A tyrosine on a strand, with aliphatic side chains, loops and acidic groups nearby, poses a mixed chemical problem: a binder must cover greasy surface without stranding polar atoms. This site belongs to a PAS fold-containing protein from Halomonas.

Target: MTTNPSELTACGSWWEHAPTGQLLVDAQGVVYACNAQLAEWIGRPSSALIGQLASGLFDPASRVVYLGLFAFRMATMGRVDEVHLVLRSVHHDDIPVLSCAARLTVDDERLTQISLLPIYRNNRLESELMYARQAAGKADDERSQALEALEQTKQQLRNIKDVHD

Starting nanobody: QVQLVESGGGLVRPGGSLRLSCAASGSPSNISFMGWYRQAPGKQRELVARIFIAGITNYADSVKGRFTISRDNAKNAVYLQMNSLKPEDTAVYYCNALNVYKQPSFYWGQGTQVTVSS

Co-folded model of the target and the binder:
Amino acid sequence: MTTNPSELTACGSWWEHAPTGQLLVDAQGVVYACNAQLAEWIGRPSSALIGQLASGLFDPASRVVYLGLFAFRMATMGRVDEVHLVLRSVHHDDIPVLSCAARLTVDDERLTQISLLPIYRNNRLESELMYARQAAGKADDERSQALEALEQTKQQLRNIKDVHD
Amino acid sequence: QVQLVESGGGLVRPGGSLRLSCAASGSPSNISFMGWYRQAPGKQRELVARIFIAGITNYADSVKGRFTISRDNAKNAVYLQMNSLKPEDTAVYYCNALNVYKQPSFYWGQGTQVTVSS
Repeated sequence: MTTNPSELTACGSWWEHAPTGQLLVDAQGVVYACNAQLAEWIGRPSSALIGQLASGLFDPASRVVYLGLFAFRMATMGRVDEVHLVLRSVHHDDIPVLSCAARLTVDDERLTQISLLPIYRNNRLESELMYARQAAGKADDERSQALEALEQTKQQLRNIKDVHD
Repeated sequence: QVQLVESGGGLVRPGGSLRLSCAASGSPSNISFMGWYRQAPGKQRELVARIFIAGITNYADSVKGRFTISRDNAKNAVYLQMNSLKPEDTAVYYCNALNVYKQPSFYWGQGTQVTVSS
């Protein structure tokens, strides 16, 4: 029995199952590879995405950004750092994503690797803020009630002192 | 590793037809596409046709309508049917494949000569 070296180096598995969406595209924007996470978000198998234009994965406004700004930065800088795009999804409302990209050279062919991170509307952050505001308000109410009770106690003590005086 | 073996090249008259074949051997898992490039003397290698795993095809403008790429999944083979051949189609035709398993890797055949001449 021999140990398979590929079992010891699971780098392909890391890319395929990365928590971000991953694309590999050629110079014309044709999808060469798509990881499982991105396929899941879009709601189509990765094999159905391979061979399609990457611009078609995005909503119409984002296609303009992708073909314009994104492509320009790749051509001039060889990378894209933070560009907001919106993915179309079969199963869900469209998914806003933060995108970045870098040149990847494979056997002297210059390809582009694109990473996508969902930026859902801040419903989770808004919920956390609401809970924090509710907690702060409750603490403030408790503090106000305690101060009110202390004021009443001070008045009762003052009344007792005046009576013995 | 993937090995690609081409066949089907030769000499034909203008207007003739040839069918190129490319067989993949080894364990060609996670092939993104297979296809054909060509290189004429003194020119850069150019894409002729390619077929992706789900069946989407791309063709160079110069061959569109005359060439057809197809595949046989059972044989791990791709074919290029070349009709209405012109002298400008003369080149060495290379089968290629992109494997995207762990890292993207291109595989190339040795090439087959196609000559279109009177």

All structures and binding effects here are computed estimates that await experimental testing. Numbering runs sequentially along each chain, not by an antibody scheme. Swaps are always in the binder, and the parent is the best design so far.

Design 1 swaps F to W at positions 33 and 52. F33, in CDR1, rests against target Y32, while F52, in CDR2, covers target V30, Y32, I50 and G51. Introduced into this binder, the pair is a large predicted setback for binding. No reliable complex emerges, perhaps because two indoles crowd the same tyrosine.

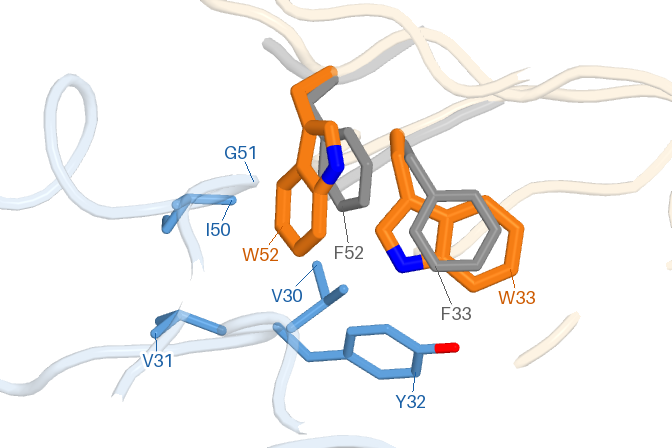
F to W at positions 33 and 52, overlaid on the parent's pose, with old side chains gray, new ones orange, and target residues including Y32 and I50 blue. In every panel, a dashed line is a polar contact in that particular model; only those that persist from model to model count as bonds in the text.

Design 2 swaps F to I at position 33, against target Y32, and K to L at position 102, a CDR3 site with no stable partner. Against the target, this variant is predicted to perform far worse than the parent. Its placement is uncertain, and lost contact between aromatic rings is one possible cause.

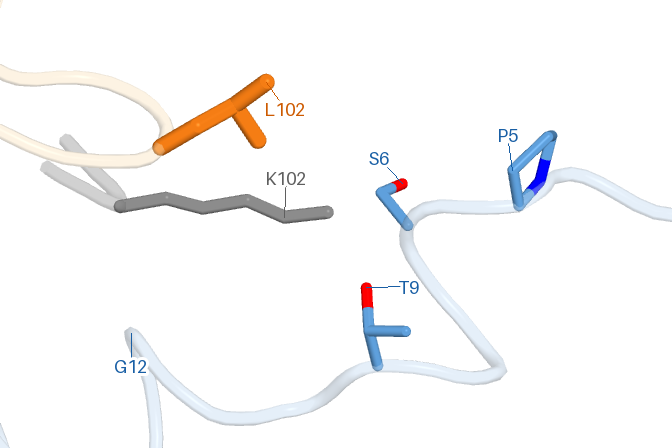
K to L at position 102, overlaid near target T9 and G12.

Design 3 swaps R to M at position 50 in CDR2 and, in CDR3, V to L at 100, P to Y at 104 and F to E at 106. R50 pairs with target D26 and hydrogen-bonds to target Y32. On the target, the others touch A33; L24, L104 and V106; and V106 and E109, respectively. Our model suggests that the set severely hinders recognition. No binding mode stands out, and a new carboxylate beside target E109 could be repulsive.

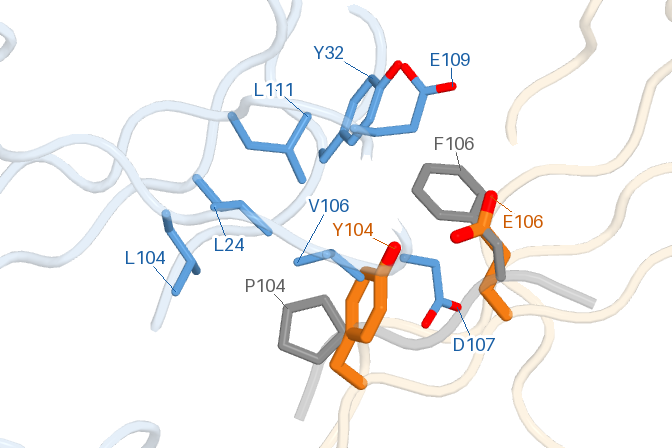
P to Y at position 104 and F to E at 106, overlaid near target L24, V106 and E109.

Design 4 swaps S to V at position 32 in CDR1 and R to I at position 50. Both old residues hydrogen-bond to target Y32, the serine to its backbone. What these swaps do to predicted binding is weaken it sharply. The model cannot settle on a complex, plausibly because neither new side chain can hydrogen-bond.

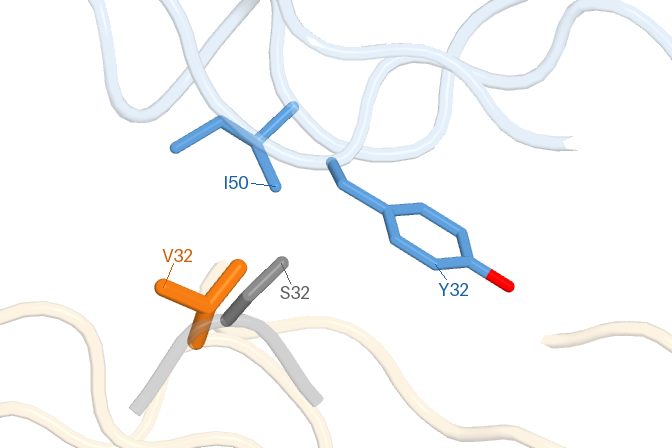
S to V at position 32, overlaid near target Y32 and I50.

Design 5 swaps I to D at position 53, a CDR2 contact with target S47, and P to R at position 104, over target L24, L104 and V106. Together they are a major setback for modelled binding. The interface is unresolved, and burying charges where hydrocarbon sat is probably costly.

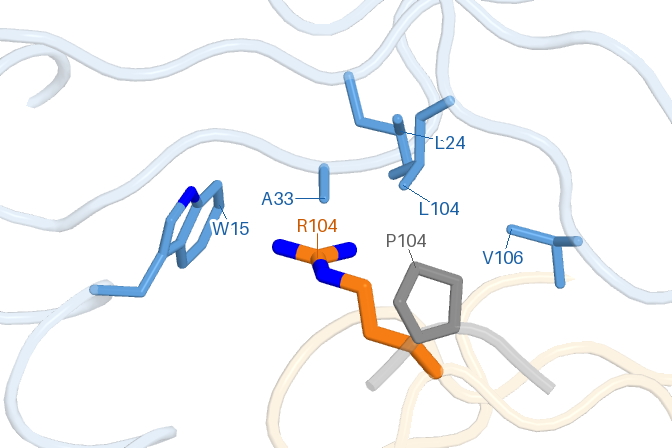
P to R at position 104, overlaid near target L24, L104 and V106.

Design 6 swaps F to L at position 52, on the patch around target Y32, and F to Y at position 106, against target V106 and E109. The variant is expected to bind far less well than the parent. It finds no convincing position, so either the missing ring or the added hydroxyl could be responsible.

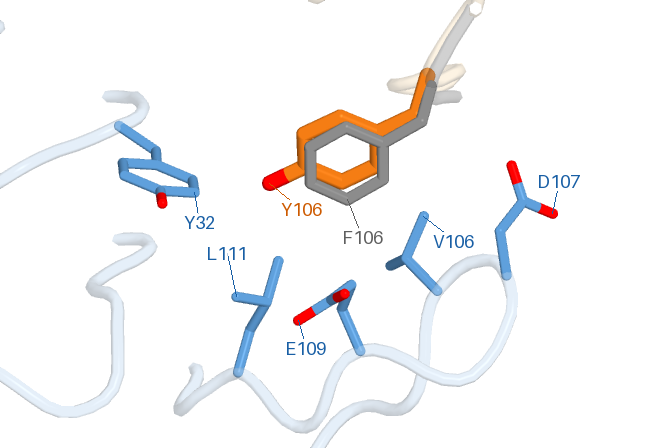
F to Y at position 106, overlaid near target V106 and E109.

Design 7 swaps F to G at position 52, over target V30 and Y32, and I to L at position 56, where CDR2 meets target G51 and Q52. Our model suggests that recognition suffers greatly. No dependable contacts emerge, and glycine would likely leave the ring's space empty.

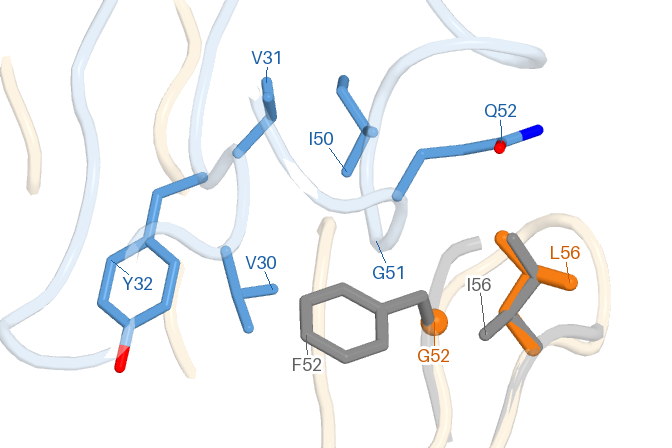
F to G at position 52 and I to L at 56, overlaid near target Y32, G51 and Q52.

Design 8 swaps F to K at position 52 and P to R at position 104, which cover the patches around target V30 and L24, respectively. The computed effect is to weaken binding drastically. The binder has no clear placement, probably because nonpolar patches offer little to charged groups.

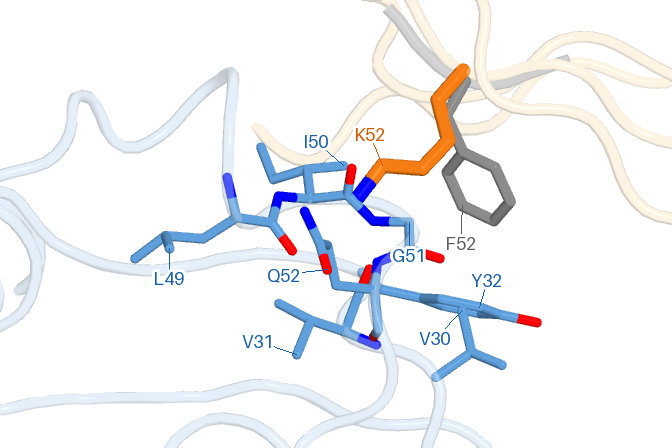
F to K at position 52, overlaid near target V30, Y32 and I50.

Design 9 swaps A to G at position 54 in CDR2 and Q to G at position 103 in CDR3. A54 grazes target S47 and A48, and Q103 has no consistent contact. Introduced together, the glycines are a predicted improvement, and this design becomes the parent. G54 only brushes target S47, while binder R50 now lies against target Y32. Glycine's backbone freedom may let the loops settle better.

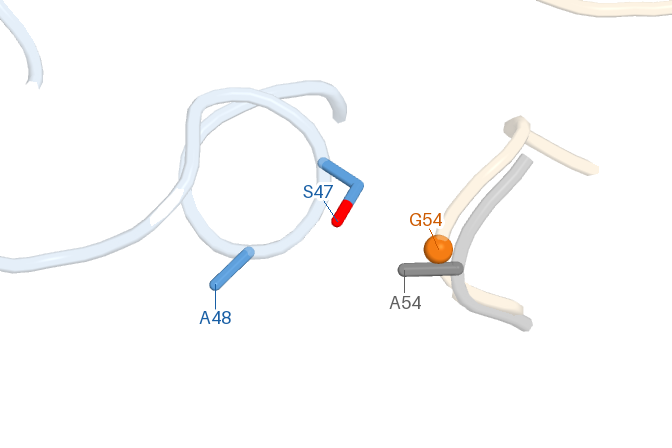
A to G at position 54, beside target S47 and A48.

Design 10 swaps S to Y at position 32, I to L at 53, Y to V at 101 and K to L at 102. In order, the old residues bond to the target Y32 backbone, touch target S47 and I50, pair backbones with target G12, and skim target A10 and G12. The variant is predicted to fall far below the parent. Its geometry is unclear, though tyrosine may be too bulky for the serine's place.

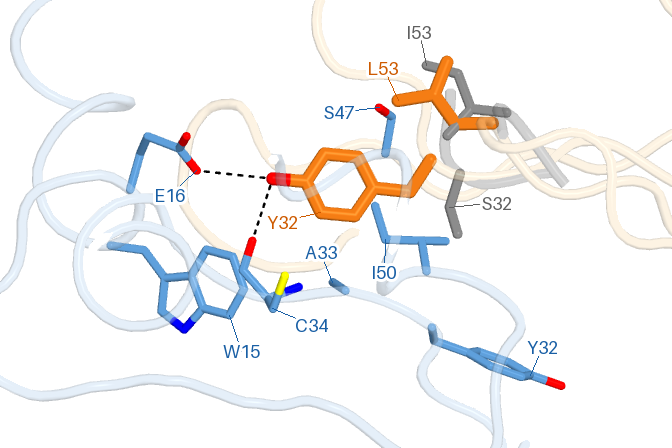
S to Y at position 32 and I to L at 53, near target Y32, S47 and I50.

Design 11 swaps F to I at position 52 and, in CDR3, L to N at 98, Y to G at 101 and F to H at 106. F52 and L98 touch target Y32, Y101 bonds to target G12, and F106 meets target V106, D107 and E109. Our model suggests that these swaps badly hinder recognition. No credible complex forms, possibly because so much nonpolar surface disappears.

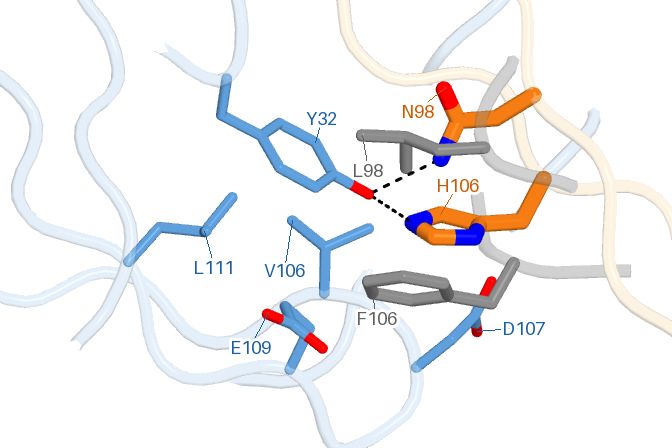
L to N at position 98 and F to H at 106, near target Y32, V106 and E109.

Design 12 swaps S to T at position 32 and L to R at position 98, both partners of target Y32. What the pair does to modelled binding is weaken it greatly. Contacts cannot be assigned. Threonine keeps a hydroxyl, so the long, charged arginine seems the likelier cause.

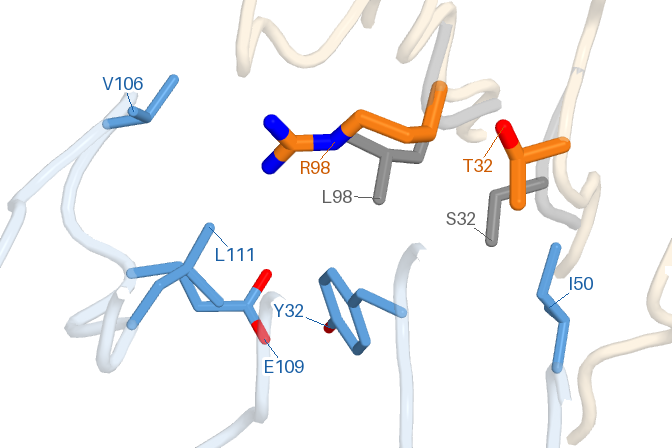
S to T at position 32 and L to R at 98, near target Y32 and I50.

Design 13 swaps F to Y at position 52, over target V30, Y32, I50 and G51, and V to T at position 100, against target A33. In this binder, the pair improves predicted binding and is carried forward. Both residues keep their partners, while binder R50 loses its salt bridge to target D26 and its packing against target Y32. These contacts do not explain the gain.

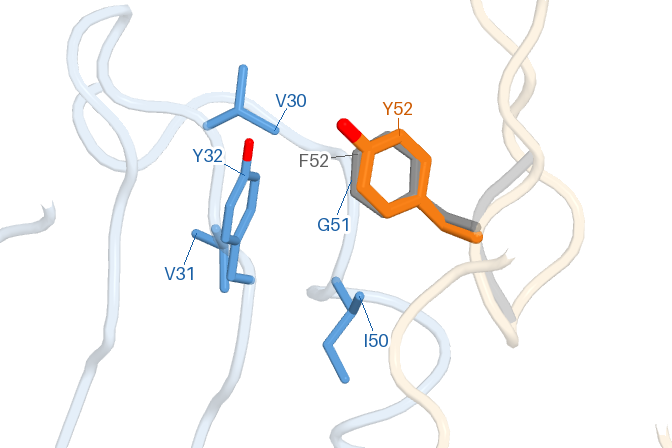
F to Y at position 52, beside target V30, Y32, I50 and G51.

Design 14 swaps I to V at position 53, I to T at 56, N to S at 99 and K to E at 102. I53 touches target S47 and I50, and I56 target G51 and Q52. In CDR3, N99 has no regular partner and K102 skims target C11 and G12. The variant is predicted to outperform the parent and replaces it.

The binder shifts, with V53 keeping the same partners and T56 hydrogen-bonding to target Q52, while S99 and E102 make little or no contact. Binder S32 gains packing with target I50, and R50 with target Y32. T100 moves from target A33 to W15, and P104 leaves target L104 and V106. The new hydrogen bond may help, but no swap can be credited alone.

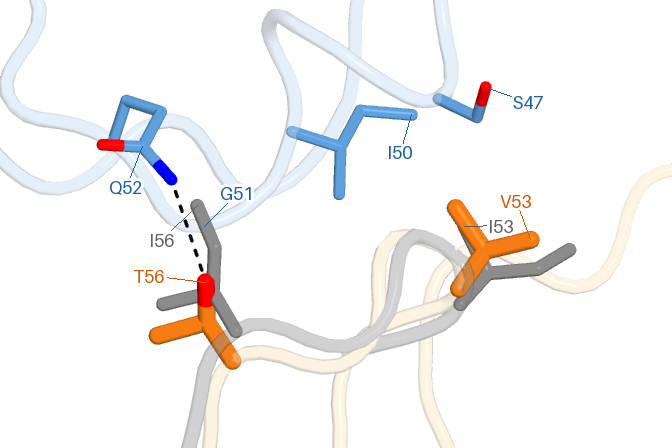
I to V at position 53 and I to T at 56, beside target S47, I50 and Q52.

Design 15 swaps T to S at position 56, the partner of target Q52, and P to S at position 104, now against target W15 and L24. Our model suggests that the pair strongly hinders recognition. S56 loses the hydrogen bond and S104 has no lasting contact. Binder T100 also loses packing with target W15, as does framework W108 with target D107. Threonine's methyl and proline's ring may help hold the loops in shape.

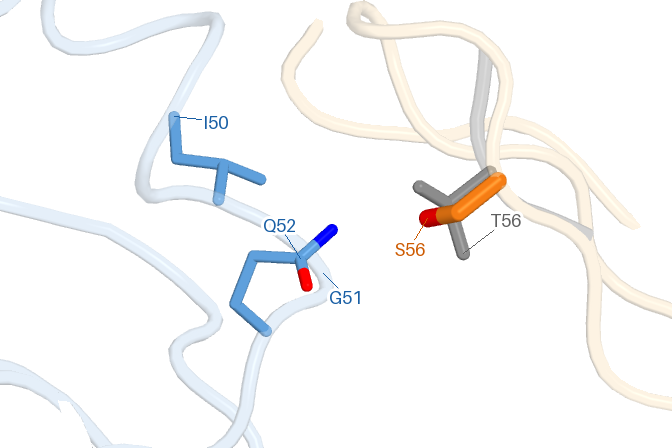
T to S at position 56, beside target I50, G51 and Q52.

Design 16 swaps L to I at position 98, against target Y32, and T to V at position 100, which touches target W15 and hydrogen-bonds to target E16. Their computed effect is to weaken binding severely. No trustworthy complex results. Valine served in earlier parents, so either the shifted interface may now need the hydroxyl, or isoleucine's branching may fit poorly.

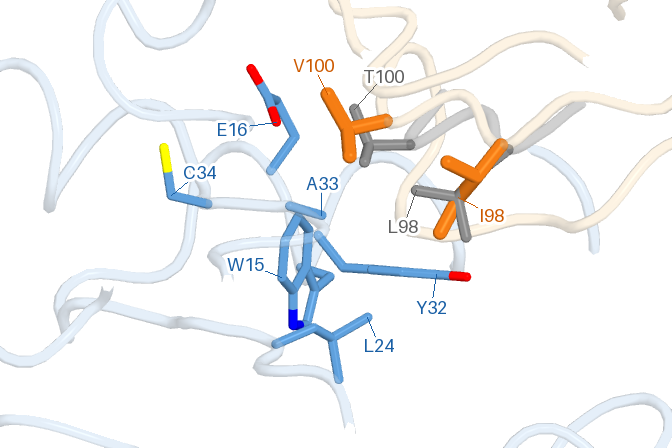
L to I at position 98 and T to V at 100, near target W15, E16 and Y32.

Design 17 swaps P to T at position 28, a CDR1 site without a steady partner, and Y to A at position 101, whose backbone now bonds to that of target S13. Introduced here, the pair is roughly neutral for predicted binding, and the parent stays. A101 only grazes target G12 and S13, suggesting that this ring contributes little.

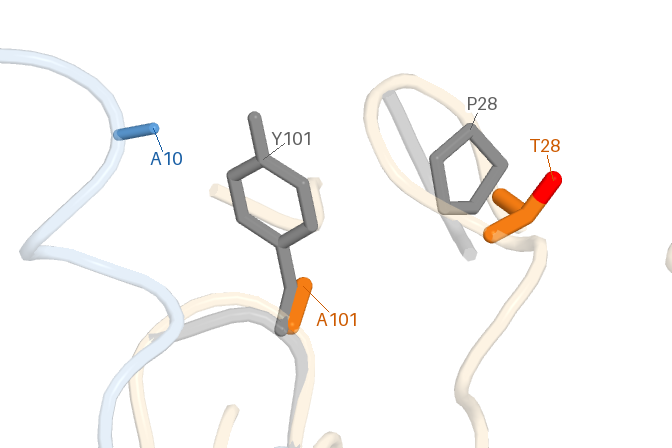
P to T at position 28 and Y to A at 101, with target A10.

Design 14, which inherits the swaps of designs 9 and 13, is the best overall, with a confidently modelled interface and far better predicted binding than the start.

Final nanobody: QVQLVESGGGLVRPGGSLRLSCAASGSPSNISFMGWYRQAPGKQRELVARIYVGGTTNYADSVKGRFTISRDNAKNAVYLQMNSLKPEDTAVYYCNALSTYEGPSFYWGQGTQVTVSS

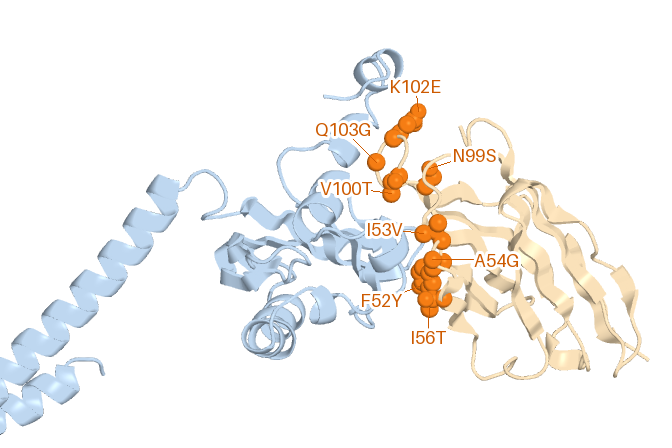
The final complex, with the target pale blue, the binder pale orange and side chains that differ from the start as orange spheres.

The predictions favor surrounding target Y32 with aromatic rings at binder positions 33, 52 and 106, leucine at 98, and hydrogen bonds from S32 and R50. Around that core they favor compact side chains: V53 against target S47 and I50, P104 against target W15 and L24, and threonines at 56 and 100 to bond with target Q52 and E16. Glycines at 54 and 103 may ease the fit.

Because every swap comes with others, these individual preferences remain inferences. The predictions argue against placing charge on the nonpolar patches, removing the core rings or enlarging them to tryptophan, and replacing hydrogen-bonding side chains with hydrocarbon.